Q: How does an antibody grip a surface that mixes arginines and acids with exposed tyrosines and a stretch of loop backbone? The target is an aspartyl protease from Chloroflexota, possibly just one domain of it.

Target sequence: MGVTYARGSITGKSGSRPYEFLVDTGATWLSIPPADIGVLELEALGRNAPITTPNGVFYLPLYRADGVLEGVPFSTYLVEAYIPIVGYRLLQDLGFVVDVLEERIALRTEWLGNLP

Starting antibody Fv: VH: EVQLQESGPSLVKPSQTLSLTCSVTGDTSKIIDYSWIRKFPGNKLEYMGYIDSDDDTGYHPSLKSRISITRDTSKNQYYLQLNSVTTEDTATYYCARGLMEYWGQGTSVTVSS VL: DIVLTQSPATLSVTPGDSVSLSCRASQSVDKSLHWYQQKSHESPRLLIKYASTLASGIPSRFSGSGSGTDFTLSINSVETEDFGMYFCQQNYNDHQTFGGGTKLEIK

Predicted structure:
């Protein structure tokens, strides 16, 4: 039993950077490390996202990000995190399913078409 | 460069609806928030609310019952409606983009009989 | 609502002076505190974002500091174009608010 990763990239004003995102359907947001947000010069959205914990709610800045996830282009919201993560919001928006047995993500339409 | 300009009536009668338009040029972003802010006589600023790229809105609690922010992406226009206005709504109204890095020039609105 | 209290209300200085403007939040806003300048008959202009980051095109004589509830905008060697109103604003949560402003005026 392993974890699932997905490959993609994030593009900001200052260029693009490739990532191997940890797929985490328990996380809401796409995320990259804070240093990378600065290097890519991602534009702040002007509001913060609520982050709910057992001890309460805190807020992190939202950034606008363009990119590609497993060959699918996107524009979405992103927050900082210690490691690169792809959360459920982007997966749902793009129509991906998580295949835990094969340790990959796939477009739902393609995944359903390949069922035995 | 992104440019914003507010337009609409300069005089509105009490109990009527104030309708303003923010016209945007030069913005190629697919994901960004637009906001409305007003400045009262006496230099007090109030954040009225925002609309995001998913058409989700957030409004100042005191305005929530009578404010509406909408958009038309084909025209790059953002709209403010404020219902049931009173003389206390007399202000200069601004639209702004993102972390309010870009502001319109503002439009002065007087609510008077 | 998070109340932002700015002090002083008015600050009278001579060009060349260095000044500090205070903004205090009624509860922590972390670093989600921003500073704006508004001159007469102009729209507000973003100076400092996220407490200490200089906005694009803003002269280096402006700087910001603070976190949590206490924030300061500093202007080293005030120039004649710096006179006007200064506002702090928080966007930490969904109910964004502005401070009451500090008027920077010529002595």
């Amino acid at each position: 039993m392993g974890v699932t990763y997905a490959r993609g990239s994030i593009t900001g004003k200052s260029g693009s950077r490739p990532y191997e995102f940890l797929v985490d359907t328990g996380a809401t947001w796409l995320s990259i490390p804070p240093a990378d947000i600065g290097v890519l010069e991602l534009e702040a959205l002007g509001r913060n996202a609520p982050i709910t914990t057992p001890n309460g709610v805190f807020y992190l800045p939202l950034y606008r990000a363009d990119g590609v996830l497993e060959g699918v282009p996107f524009s979405t919201y992103l927050v900082e995190a210690y490691i690169p993560i792809v959360g459920y919001r982007l997966l749902q928006d793009l129509g991906f399913v998580v295949d835990v047995l094969e340790e990959r993500i796939a477009l739902r339409t393609e995944w359903l078409g390949n069922l035995p | 460069e992104v440019q914003l300009q507010e337009s609409g009536p300069s005089l509105v009668k009490p109990s009527q609806t104030l309708s303003l338009t923010c016209s945007v040029t030069g913005d190629t972003s697919k994901i960004i928030d637009y906001s409305w802010i007003r400045k009262f006589p006496g230099n007090k600023l109030e954040y009225m609310g925002y609309i995001d790229s998913d058409d989700d809105t957030g409004y100042h609690p005191s305005l929530k019952s009578r404010i509406s922010i909408t958009r038309d992406t084909s025209k790059n226009q953002y709209y403010l409606q404020l219902n049931s206005v009173t003389t206390e709504d007399t202000a200069t109204y601004y639209c702004a983009r993102g972390l309010m890095e870009y502001w319109g020039q503002g439009t002065s609105v007087t609510v008077s009989s | 609502d998070i109340v932002l209290t700015q002090s002083p209300a008015t600050l009278s200085v001579t060009p060349g002076d260095s000044v500090s403007l205070s903004c205090r939040a009624s509860q922590s806003v972390d670093k989600s505190l921003h500073w704006y300048q508004q001159k007469s008959h102009e729209s507000p202009r973003l100076l400092i974002k996220y407490a200490s980051t200089l906005a694009s095109g803003i002269p280096s004589r402006f700087s910001g500091s603070g976190s949590g509830t206490d924030f300061t905008l500093s202007i080293n060697s005030v120039e004649t174009e710096d006179f006007g109103m200064y506002f702090c604003q928080q966007n930490y949560n969904d109910h964004q608010t502005f401070g009451g402003g500090t008027k920077l005026e010529i002595k």

A: It has to balance charge pairing, hydrogen bonding and fit. Every structure and outcome here is a computed prediction, with nothing measured at the bench. H: and L: mark the binder's heavy and light chains, each numbered sequentially, and unprefixed residues are the target's.

Q: The first trial is H:D54Y, in CDR-H2. What happens?

A: Computed binding goes up, and this becomes the running best. H:Asp54 had a salt bridge to Arg89 and a hydrogen bond to Tyr77. The tyrosine hydrogen-bonds to Thr76 and lies against Tyr77, Arg89 and Asp93, while H:Asp52 takes over pairing with Arg89. A ring spanning strand and helix seems to outweigh some contacts lost elsewhere.

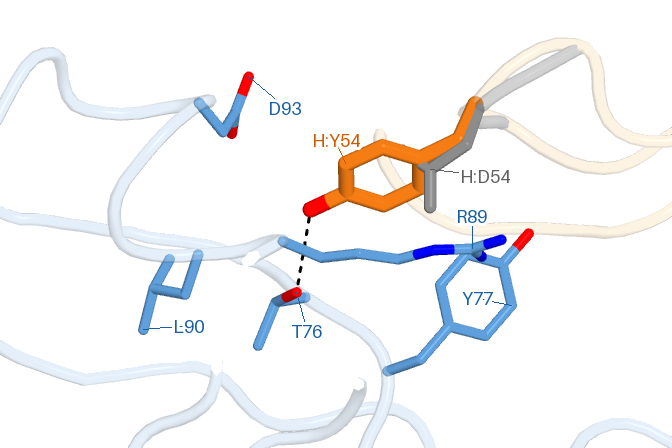
H:D54Y near Thr76, Tyr77, Arg89 and Asp93, with the old side chain gray, the new one orange and target residues blue. Here and below, any dashes link polar atoms that lie close in one sampled model; the discussion ignores those that don't recur across predictions.

Q: What about H:S29K, in CDR-H1?

A: It is predicted to be neutral and is not kept. The serine had no stable contact. The lysine pairs with Glu43 but also rests against the positive Arg64, so attraction and repulsion may cancel.

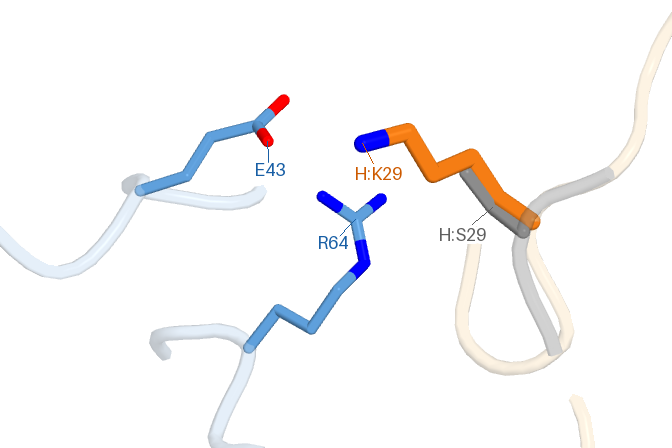
H:S29K with Glu43 and Arg64.

Q: And H:G98L/L:N93D, in the two CDR3 loops?

A: The pair is predicted to bind worse. H:Gly98 only grazed Leu45 and Gly46, whereas leucine presses on Leu45. L:Asp93 touches Tyr59 as the asparagine did. These contacts explain no loss, and neither swap can be singled out.

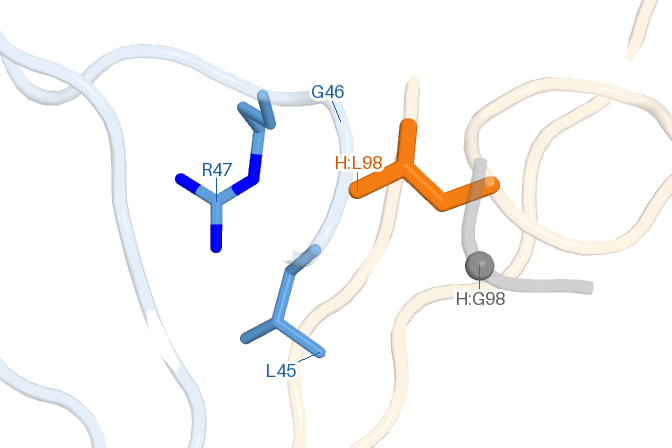
H:G98L beside Leu45, Gly46 and Arg47.

Q: How does H:I31T/H:Y54F fare?

A: It comes out far behind in the prediction. H:Ile31, in CDR-H1, covered Arg64, Ser75, Thr76 and Tyr77; threonine hydrogen-bonds to Arg64 and otherwise touches only Ser75. H:Phe54 keeps the ring contacts but has no hydroxyl for Thr76. Either loss could matter.

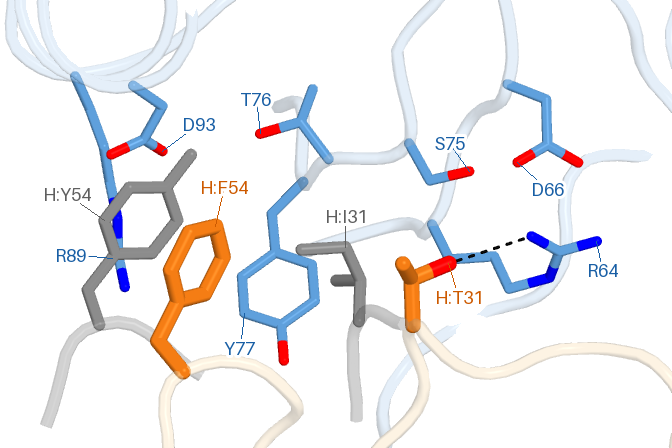
H:I31T/H:Y54F among Arg64, Ser75, Thr76, Tyr77, Arg89 and Asp93.

Q: What does L:N93Y do?

A: Computed binding holds level, and the running best stands. Both side chains lean on Tyr59, and the larger one finds no additional partner.

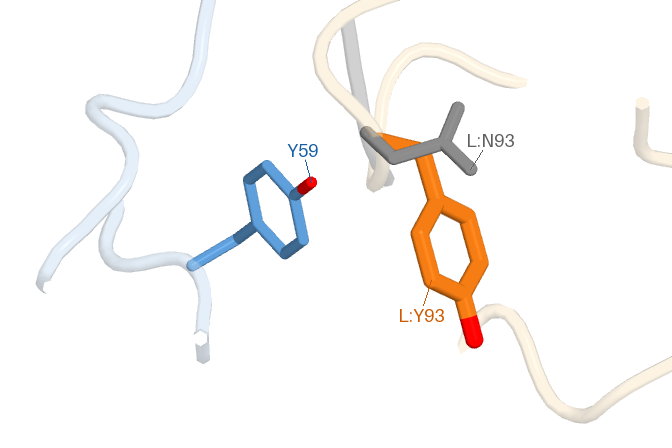
L:N93Y next to Tyr59.

Q: Next is H:S29K/H:L99F.

A: This is a better predicted binder, and both swaps are carried forward. In CDR-H3, H:Leu99 reached only Gly46, while phenylalanine covers Ala44 too. H:Lys29 makes no lasting contact here and was neutral alone, so the ring lying along the target loop is the likelier cause.

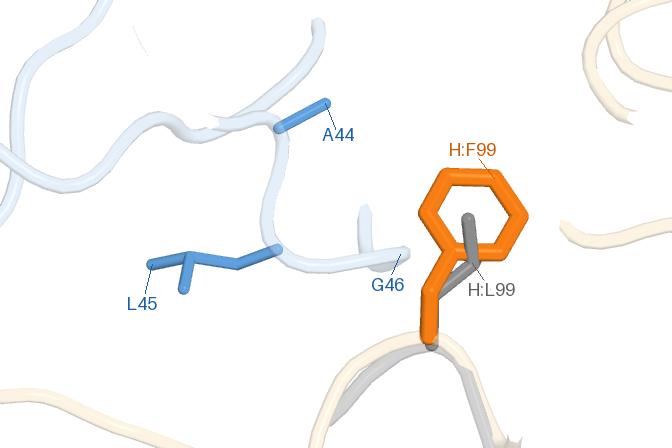
H:L99F against Ala44, Leu45 and Gly46.

Q: And L:N91R, in CDR-L3?

A: It is predicted to be beneficial and joins the running best. The asparagine made hydrogen bonds involving backbone at Gly46 and Asn48; arginine simply rests on Gly46. Meanwhile H:Phe99 adds Leu45 and H:Lys29 pairs with Glu43. The gain may be indirect, since the arginine forms no salt bridge itself.

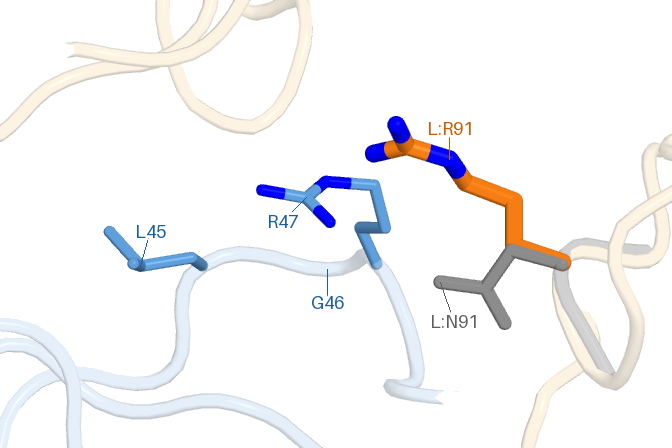
L:N91R beside Leu45, Gly46 and Arg47.

Q: What follows from H:Y50A, in CDR-H2?

A: Computed binding goes down. The tyrosine both hydrogen-bonded to Arg47 and lay against it, a common way for this ring to hold an arginine. Alanine is too short for either.

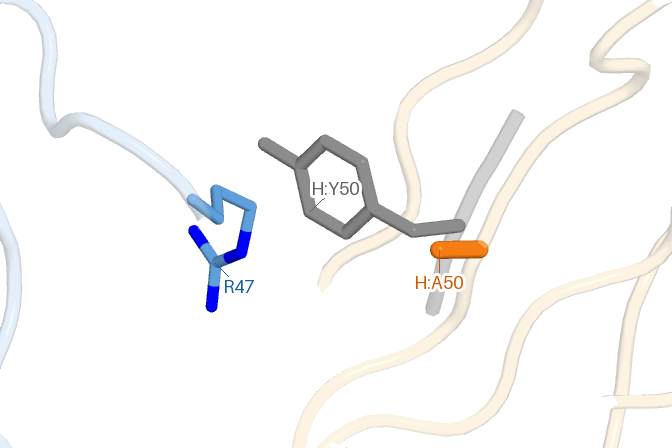
H:Y50A facing Arg47.

Q: What of H:G98L/H:F99M?

A: That makes a much poorer predicted binder. H:Leu98 presses on Leu45, which glycine only brushed, and H:Met99 keeps Leu45 and Gly46 but loses Ala44. Both designs with H:Leu98 have fallen behind, hinting that bulk is unwelcome there, though each carried a second swap.

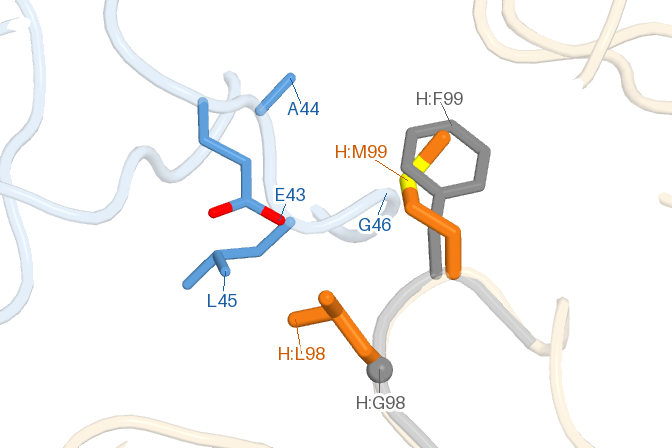
H:G98L/H:F99M along Glu43, Ala44, Leu45 and Gly46.

Q: How about H:Y50D?

A: It is predicted to be deleterious. An acid might be expected to pair with Arg47, but this one hardly reaches it, and the tyrosine's hydrogen bond and packing are gone. As with alanine, reach and ring surface seem to be missing.

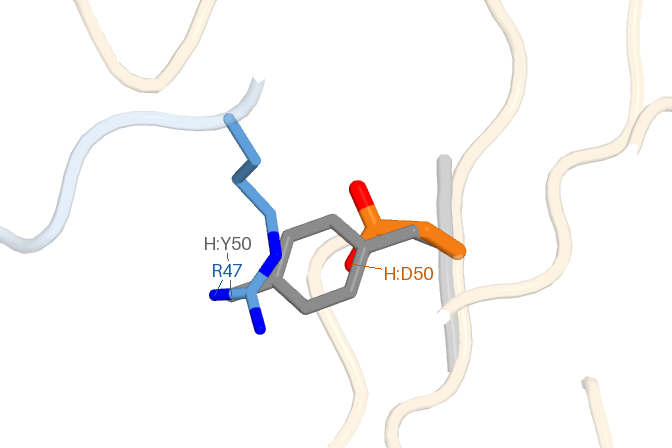
H:Y50D facing Arg47.

Q: And H:I31L/H:F99L?

A: Computed binding drops sharply. H:Leu31 keeps Ser75, Thr76 and Tyr77 but lets go of Arg64, and H:Leu99 gives up Ala44 and Leu45, retaining only Gly46. This trial cannot divide the cost between them.

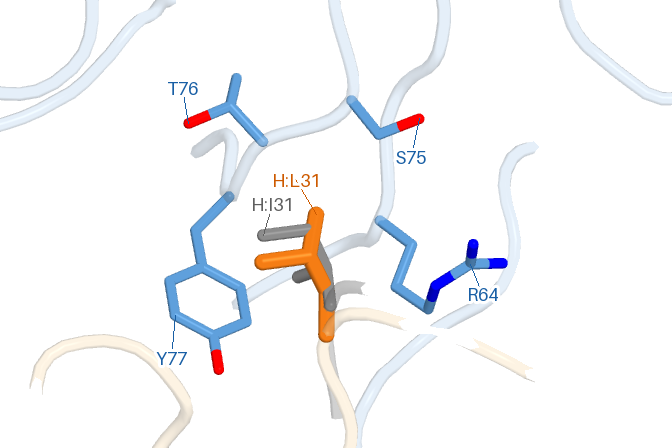
H:I31L with Arg64, Ser75, Thr76 and Tyr77.

Q: What does H:I31L do alone?

A: It is predicted to bind far worse, enough to account for the previous result. Leucine touches the same residues as isoleucine, but its neighbors suffer: H:Asp33 and H:Ser53 lose contacts with Tyr77, and H:Asp52 loses its salt bridge to Arg89. Isoleucine branches closer to the backbone, and that shape may seat the surrounding loops.

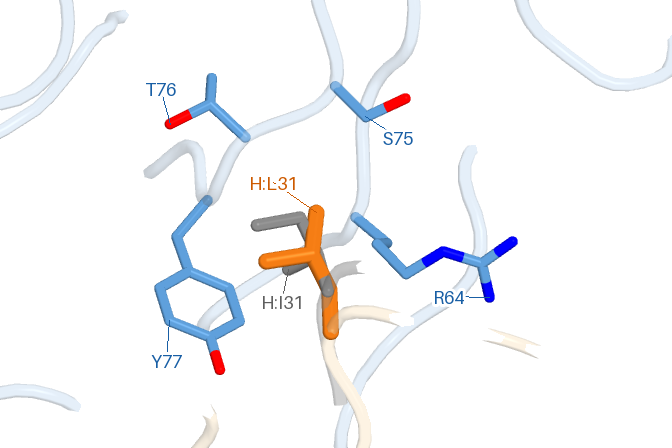
H:I31L alone, with Arg64, Ser75, Thr76 and Tyr77.

Q: What about the reversion H:Y54D?

A: It comes out behind in the prediction. Aspartate regains its salt bridge to Arg89, but gives up the tyrosine's hold on Thr76 and Tyr77 and sits near the like-charged Asp93. This agrees with the first trial.

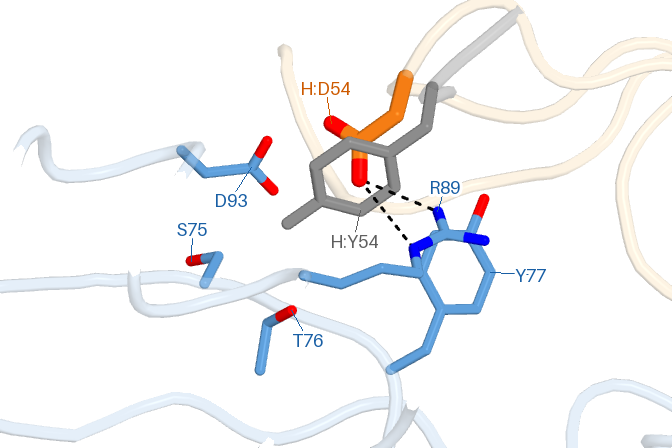
H:Y54D near Thr76, Tyr77, Arg89 and Asp93.

Q: How does H:D52G, also in CDR-H2, turn out?

A: Predicted binding is essentially unchanged, and the swap is not kept. The aspartate bridged Arg47 and Arg89 and touched Tyr77, while glycine makes almost no contact. H:Asp56 picks up a salt bridge to Arg47, so nearby acids may cover for one another.

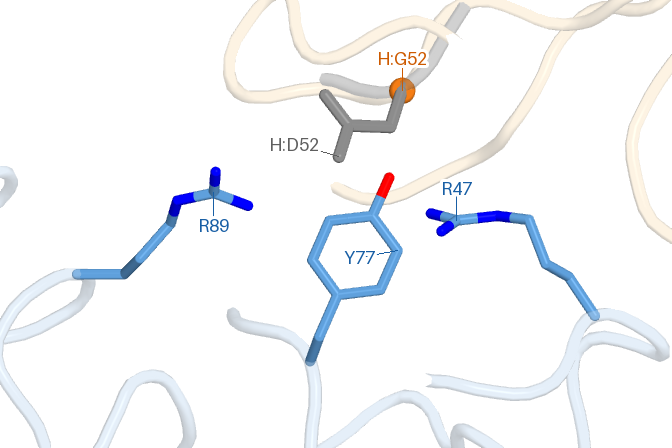
H:D52G with Arg47, Tyr77 and Arg89.

Q: And H:Y54T?

A: Computed binding falls a long way. Threonine offers only a hydrogen bond to Arg89, in place of the tyrosine's contacts with Thr76, Tyr77, Arg89 and Asp93. A hydroxyl on a short side chain apparently cannot span this patch.

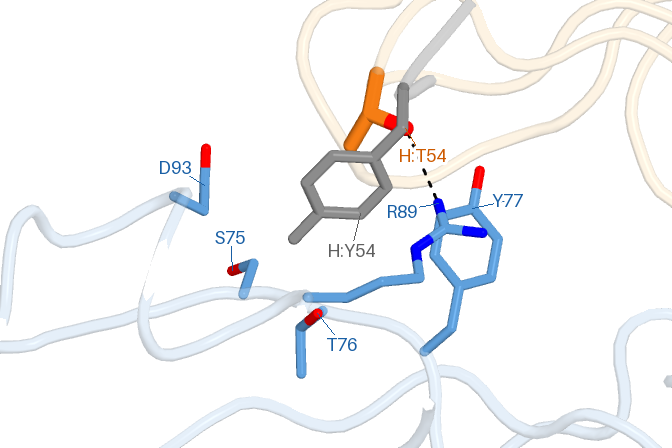
H:Y54T near Thr76, Tyr77, Arg89 and Asp93.

Q: What happens with L:Y92F, in CDR-L3?

A: It is predicted to be neutral, so the tyrosine stays. The hydrogen bond to Asn48 comes from the binder's backbone and survives the swap. Phenylalanine also touches Tyr59, to no evident benefit.

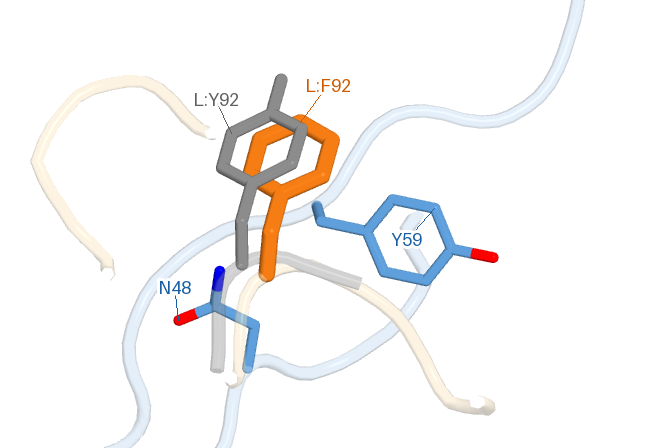
L:Y92F with Asn48 and Tyr59.

Q: And H:Y54N?

A: The result is a poorer predicted binder. Asparagine hydrogen-bonds to Arg89 and Asp93 on the helix but leaves Thr76 and Tyr77 on the strand. Like aspartate and threonine, it seems too small to serve both.

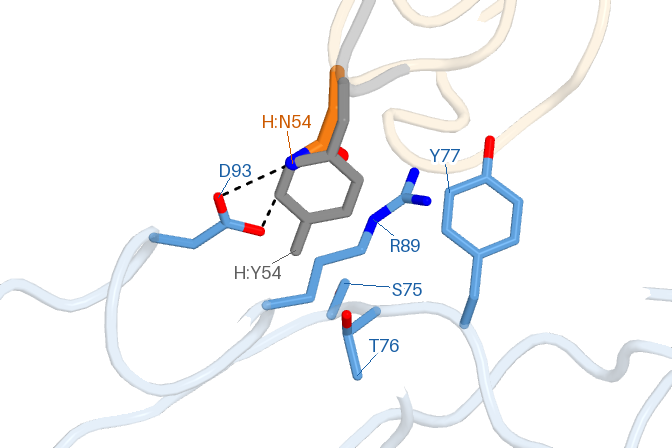
H:Y54N near Thr76, Tyr77, Arg89 and Asp93.

Q: Which design is best overall?

A: The one carrying H:S29K/H:D54Y/H:L99F/L:N91R. It is predicted to bind far better than the start, and its interface is modelled with confidence.

Final sequence: VH: EVQLQESGPSLVKPSQTLSLTCSVTGDTKKIIDYSWIRKFPGNKLEYMGYIDSYDDTGYHPSLKSRISITRDTSKNQYYLQLNSVTTEDTATYYCARGFMEYWGQGTSVTVSS VL: DIVLTQSPATLSVTPGDSVSLSCRASQSVDKSLHWYQQKSHESPRLLIKYASTLASGIPSRFSGSGSGTDFTLSINSVETEDFGMYFCQQRYNDHQTFGGGTKLEIK

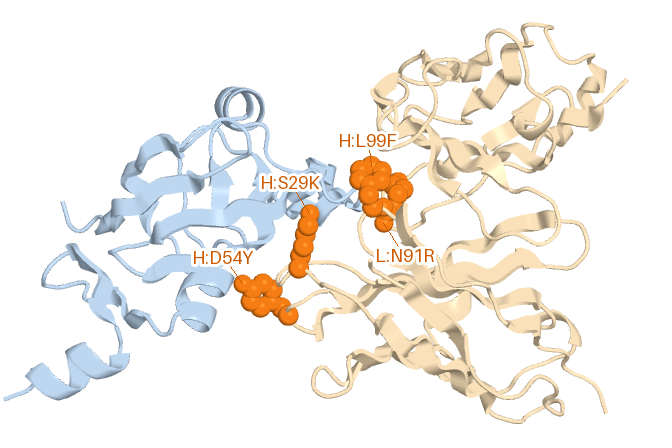
The whole final complex, with the target pale blue, the binder pale orange and the changed side chains as orange spheres.

Q: So what does this target want from a binder?

A: The predictions favor well-fitted rings and branched side chains over additional charge pairs. They favor isoleucine at H:31 on the strands around Arg64 and Tyr77, tyrosine at H:50 against Arg47, and tyrosine at H:54 reaching from Thr76 to Arg89 and Asp93. Along the loop from Ala44 to Gly46, they favor arginine at L:91 and probably phenylalanine at H:99.

Acids surround Arg47 and Arg89, though H:Asp52 appears dispensable. H:29 accepts serine or lysine, L:92 tyrosine or phenylalanine, and L:93 asparagine or tyrosine. The predictions argue against short side chains at H:50 or H:54, against even a change as mild as leucine at H:31 and, less certainly, against bulk at H:98.